A phenylalanine on a helix near the start of the chain is the most distinctive residue of this site on the target, an SLH domain-containing protein from Bartonella. The rest of the site is largely loops, with a mix of aromatic, polar and charged side chains. All structures and outcomes here are computed predictions, not measurements, and real binding may differ.

Target sequence: MATWEKNGVTDFTEIGKALLECGMPTPYDVDPESRKLSYNAIATIEACMVQAGFRDKVGGGTWCENHKAEDLLICRPGAVVPQRSVKKRLNSPFCKKYKNSRKCQP

Starting minibinder, 73 residues: LLDLLKEIYRAMASGSFSKRYYKRQLEEFIRETKNGRRAMAADQALDILDSAGDNPTREQIEDFLRLYRRALS

The two are predicted to dock like this:
Amino acid sequence: MATWEKNGVTDFTEIGKALLECGMPTPYDVDPESRKLSYNAIATIEACMVQAGFRDKVGGGTWCENHKAEDLLICRPGAVVPQRSVKKRLNSPFCKKYKNSRKCQP
Amino acid sequence: LLDLLKEIYRAMASGSFSKRYYKRQLEEFIRETKNGRRAMAADQALDILDSAGDNPTREQIEDFLRLYRRALS
């Protein structure tokens, strides 16, 4: 969460929207729902975030590069990275619980 | 930040909660802090406050307590 940026700016509202649109159940990695994500789900969300123009400020390799031994489906050549989905965000567990959050506004 | 979160929790639990006042303080903290982890915790606190009226539910108060306890660690 706090490690993402876009165009040198860390905007938590926009980062949270993107994470939810890329498949995170909540925008916070500390939440129990987010901690249950599979390695493939994590790699998929990361790829979607990078495709949307976000960059991890910490650096280092991608999840795919750091977990080659896992042979994740999303990490294979030719894998299709999902695009952000507003519908997915608005129907996320987070937005069902926190309807008035800035991250849950259309 | 920890003192602010503790104050908010006590206000929620005691029924003396002011959403507008505490939302403003959290927003100011986010603008001024250079600590990304603390900024993220404050942002999560704002999500809880945005969902609550001036009469937060028991679940909302418990969510806030979990946030506060996590921020202590």

The starting design, which cannot be placed on the target with confidence, is the first baseline. Each candidate is made from the current baseline and compared with it.

## Candidate 1: G36Y

The predicted effect of G36Y is positive. Where glycine offered no side chain, Y36 in binder helix 3 rests against target T3, T10 and the phenylalanine, F12, and hydrogen-bonds to the backbone of W4. The ring plausibly anchors a binder that had no settled position. G36Y enters the baseline.

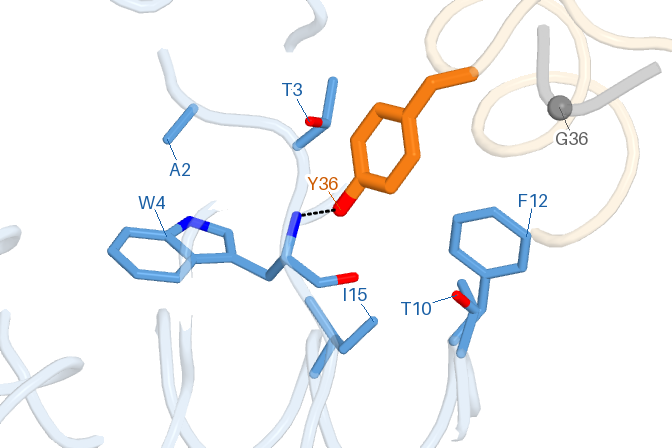
G36Y beside target T3, W4, T10 and F12, with the old residue gray, the new one orange and the target's residues blue. Each close-up shows one of several predicted models, with close polar atoms joined by dashes; the discussion ignores those that don't recur across predictions.

## Candidate 2: D43Y+Q60N

D43Y+Q60N is predicted to be neutral. In helix 3, Y43 still touches target F12 but lacks the aspartate's salt bridges to R102 and K103. In helix 4, N60 loses a faint contact with target Y98. The binder shifts and gains hydrogen bonds to target D31 and Y28, which may compensate. Neither mutation is kept.

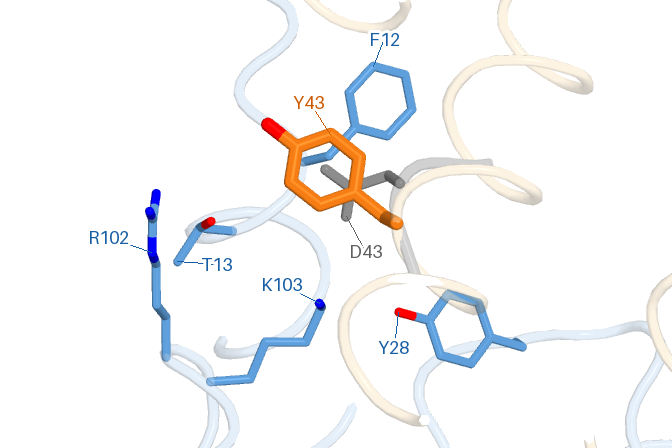
D43Y with target F12, Y28, R102 and K103.

## Candidate 3: R66L

R66L makes no appreciable predicted difference. R66 in helix 4 lies near target K97, another positive charge, whereas L66 has no lasting target contact. Any relief from repulsion appears small or offset by changes elsewhere, and the baseline retains arginine.

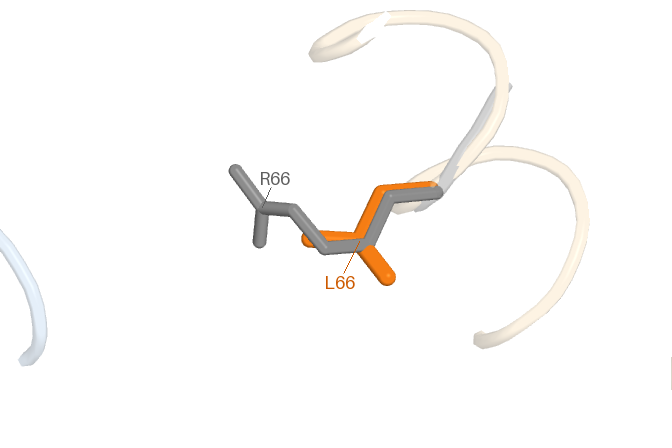
R66L, with the old binder overlaid on the new pose and no target residue near enough to show.

## Candidate 4: Y36F+R38L

For Y36F+R38L, both in helix 3, the predicted effect is neutral. F36 loses the hydrogen bond to target W4 but still lies against T3, T10 and F12, suggesting that the ring matters more than the hydroxyl. Position 38 makes no consistent target contact in either form. The baseline stands.

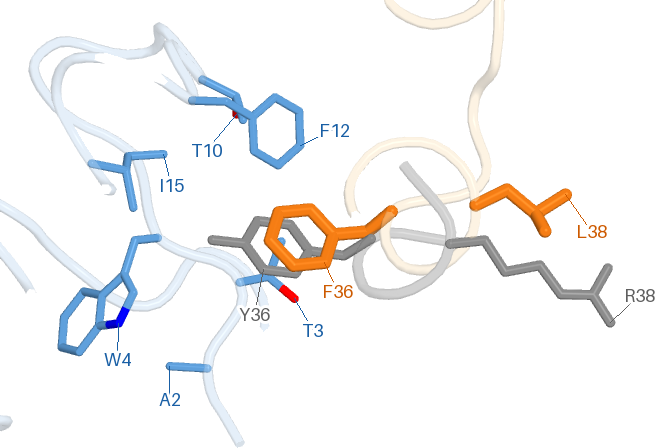
Y36F+R38L with target T3, W4, T10 and F12.

## Candidate 5: Q44H

Q44H leaves the prediction essentially unchanged. Glutamine in helix 3 touches target Y28 and F94, while histidine reaches only Y28. As the binder shifts, its D43 and D47 gain hydrogen bonds to target Y28, perhaps balancing contacts that D47 loses with target S101 and R102. The mutation is dropped.

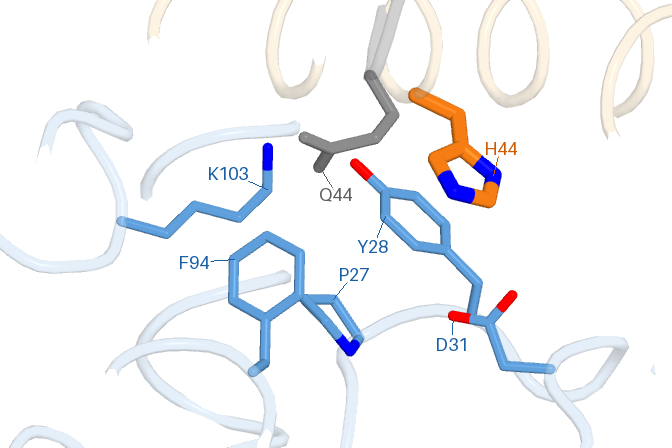
Q44H near target Y28, D31 and F94.

## Candidate 6: E27D

E27D has a positive predicted effect. Glutamate in helix 2 has no regular partner, but aspartate, one methylene shorter, forms a salt bridge with target R102. The binder also moves, bringing its I30 against target F12 and hydrogen-bonding its D43 and Q44 to target Y28 and D31, at the cost of some other contacts. Since charge is unchanged, geometry probably explains the gain. E27D is carried forward.

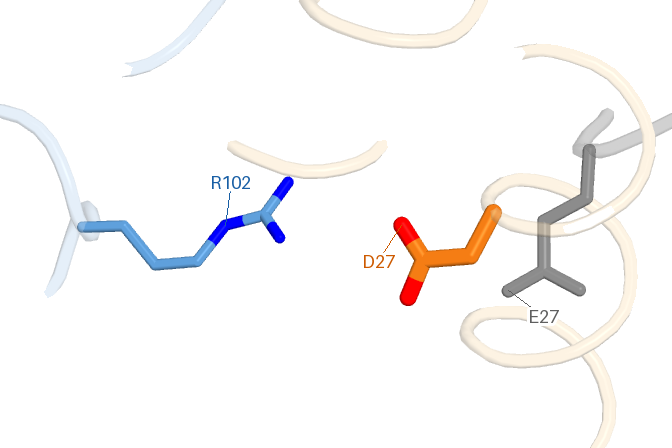
E27D and target R102.

## Candidate 7: L72A

With L72A, the predicted effect is positive. Neither side chain at this helix 4 position steadily touches the target, so direct contacts do not explain the result. Elsewhere, binder D63 gains a salt bridge to target K97 and a hydrogen bond to Y98, possibly because the helix settles differently. The baseline now includes A72.

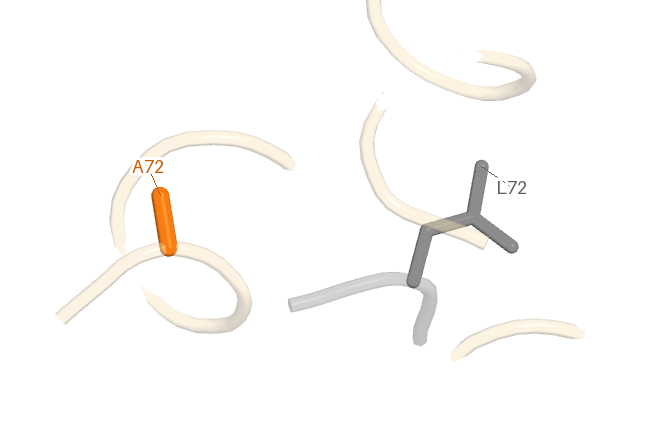
L72A, with the old binder overlaid on the new pose and no target residue within range.

## Candidate 8: K23I+S51L

K23I+S51L yields a positive predicted effect. In helix 2, I23 grazes target R102, where lysine had no stable contact. In helix 3, L51 meets target Y98 as serine did, but offers the ring more nonpolar surface. Binder D50 also gains a backbone hydrogen bond with target N100. Neither mutation can be credited alone, and both join the baseline.

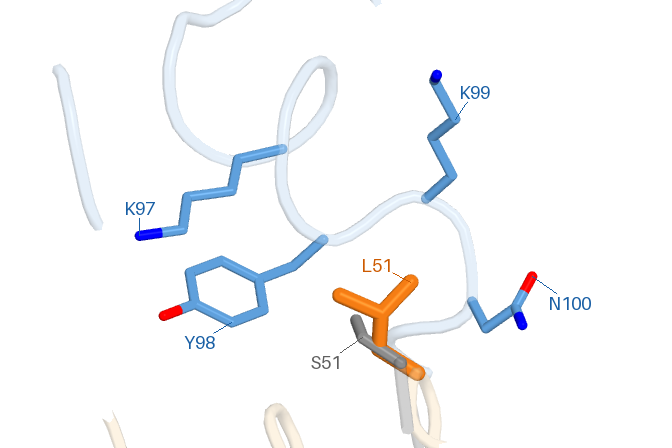
S51L beside target K97, Y98, K99 and N100.

## Candidate 9: L51N

The predicted effect of L51N is neutral. Asparagine preserves the contact with target Y98 and adds hydrogen bonds to the backbone of K99 and N100. However, binder D50 loses its hold on N100, so one set of polar contacts seems to replace another. L51 stays.

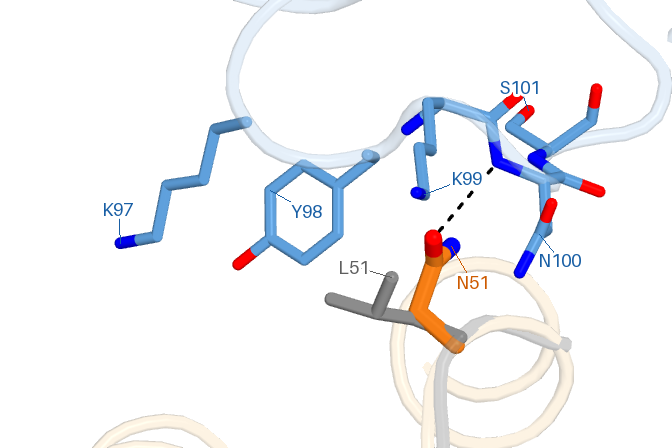
L51N alongside target residues K97 to S101.

## Candidate 10: Y36G

The reversion Y36G has a strongly negative predicted effect. Glycine only brushes target A2 and F12, giving up tyrosine's packing and its hydrogen bond to W4. Binder M40 also leaves F12. This supports the role of the ring as an anchor, and Y36 remains.

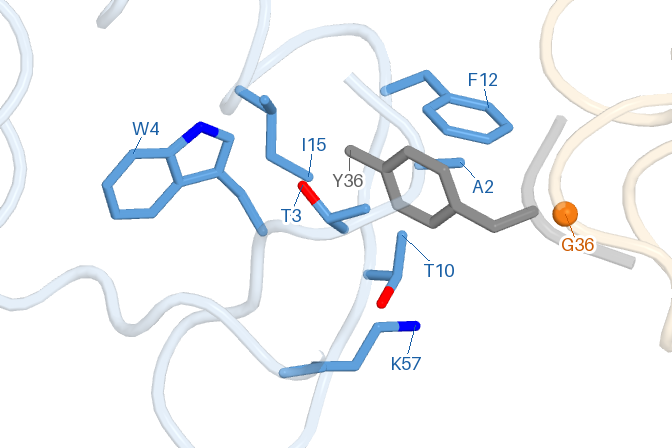
Y36G with target A2, T3, W4, T10 and F12.

## Candidate 11: D47L

For D47L, the predicted effect is large and negative. D47 in helix 3 sits among target Y28, F94 and Y98, hydrogen-bonding to Y28 and S101 and forming a salt bridge with K103. Leucine keeps only the packing against F94 and Y98. Despite its aromatic lining, this spot appears to need polar partners. The mutation is discarded.

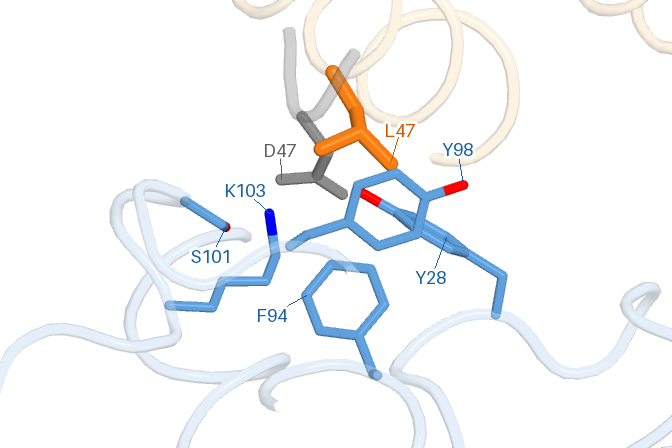
D47L among target Y28, F94, Y98, S101 and K103.

## Candidate 12: D47Q

D47Q is strongly negative in the prediction. Glutamine retains the aromatic contacts and the hydrogen bond to target S101, but loses the bond to Y28 and the salt bridge to K103. Binder D50 also parts from target N100. Polarity alone seems insufficient without aspartate's charge or compact shape, and D47 is retained.

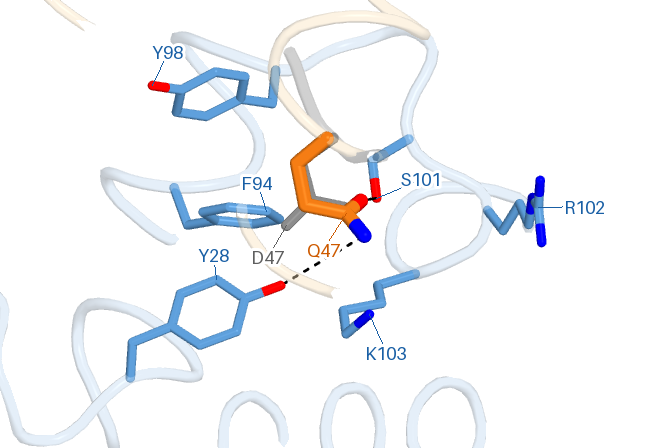
D47Q with target Y28, F94, Y98, S101 and K103.

## Candidate 13: D27N+D47M

D27N+D47M produces a large negative predicted effect. Uncharged N27 loses the salt bridge to target R102, while M47 touches target F94 and Y98 without any of aspartate's polar bonds. The other results at position 47 suggest that methionine could suffice for the decline, but the contributions are not separated. Neither mutation is adopted.

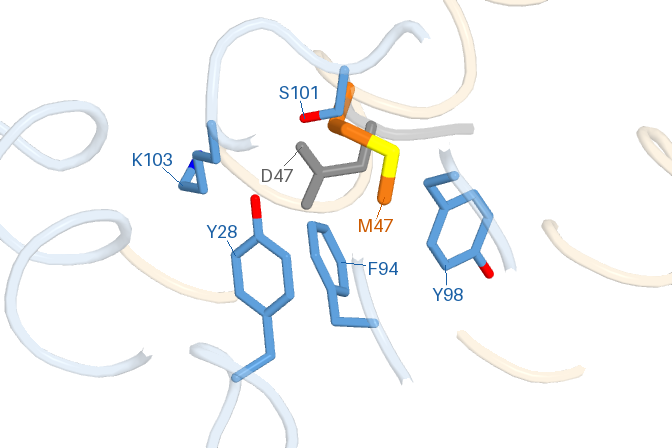
D47M beside target Y28, F94, Y98, S101 and K103.

## Candidate 14: D47I

The predicted effect of D47I is strongly negative. The binder can no longer be placed reliably, so no new contacts can be assigned. Isoleucine cannot reproduce aspartate's bonds to target Y28, S101 and K103, and its branching near the backbone may fit poorly. The baseline is unchanged.

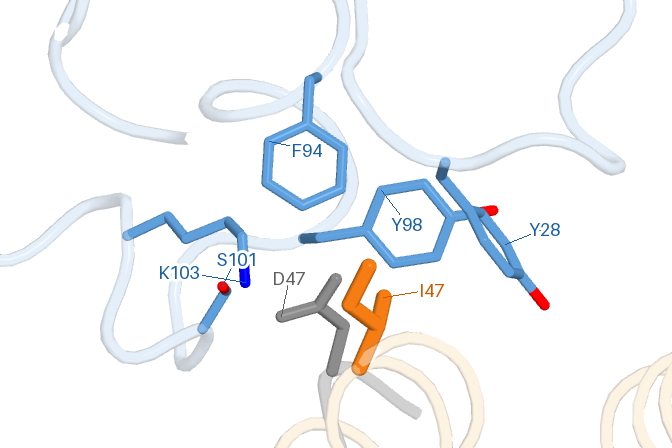
D47I shown with target Y28, F94, Y98, S101 and K103.

## Candidate 15: D63L

D63L brings a sharply negative predicted effect. In helix 4, it trades a salt bridge with target K97 for nonpolar contact with Y98. Binder I30, Q44 and D47 also lose contacts, suggesting that the charge pair helps position the wider interface. D63 stays.

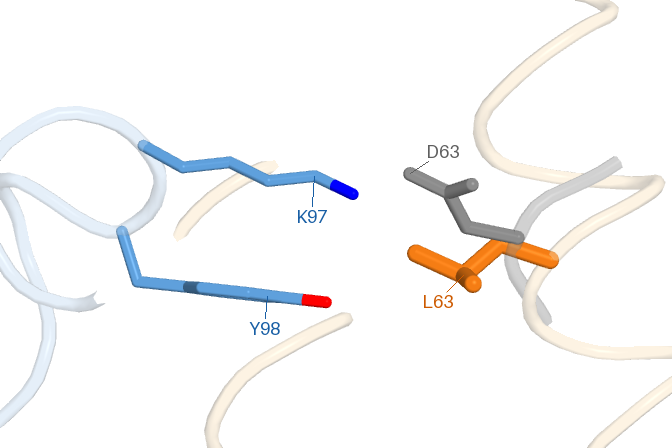
D63L near target K97 and Y98.

## Candidate 16: A39I+L51H

With A39I+L51H, both in helix 3, the predicted effect is strongly negative. I39 touches target F12 as alanine did, and H51 keeps the contact with target Y98 while hydrogen-bonding to the K97 backbone. Other hydrogen bonds appear, but binder I30 leaves target F12 and binder D50 leaves target N100. Extra bulk may displace these neighbors, though either mutation could be responsible. Neither is kept.

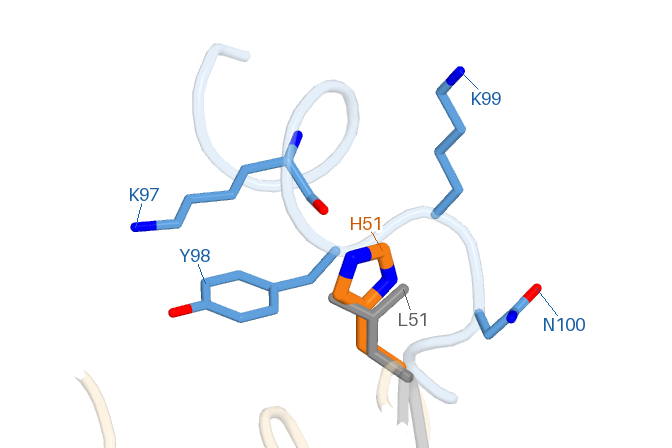
L51H next to target K97, Y98, K99 and N100.

## Final design and target preferences

The best design is candidate 8, which carries K23I+E27D+G36Y+S51L+L72A. The combined predicted effect relative to the start is strongly positive, and the interface is modelled with confidence.

Final sequence: LLDLLKEIYRAMASGSFSKRYYIRQLDEFIRETKNYRRAMAADQALDILDLAGDNPTREQIEDFLRLYRRAAS

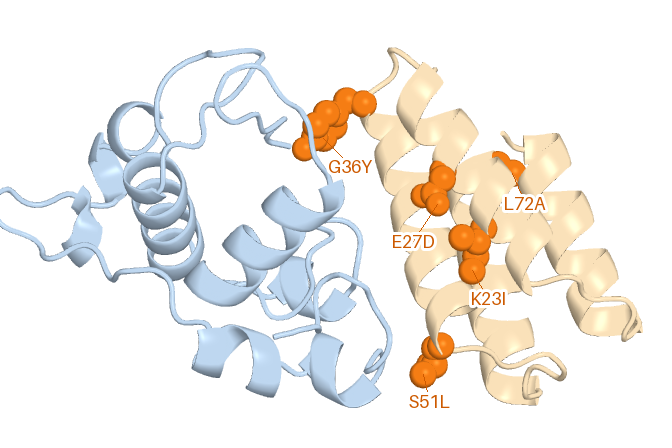
The final complex, with the target pale blue, the binder pale orange and side chains that differ from the start as orange spheres.

The predictions favor an interface carried by two positions in binder helix 3. Position 36 calls for an aromatic ring against target T3, T10 and F12, with phenylalanine apparently serving about as well as tyrosine. Binder I30, A39 and M40 complete the nonpolar cover of F12. Position 47 calls for aspartate, which fits among target Y28, F94 and Y98 while bonding to Y28, S101 and K103.

Around these anchors, the predictions favor complementary charges. Binder D27 and D50 pair with target R102, binder D43 with target K103, binder D63 with target K97, and binder R70 with target D31. There appears to be more freedom at position 44, which accepts glutamine or histidine, and at position 51, where leucine or asparagine can meet target Y98.

The changes predicted to be worth avoiding are removal of the ring at 36, nonpolar or amide replacements for D47, leucine in place of D63, and the bulkier combination A39I+L51H. On this target, nearby aromatic residues are a poor reason to make a side chain hydrophobic when it already pairs with a lysine.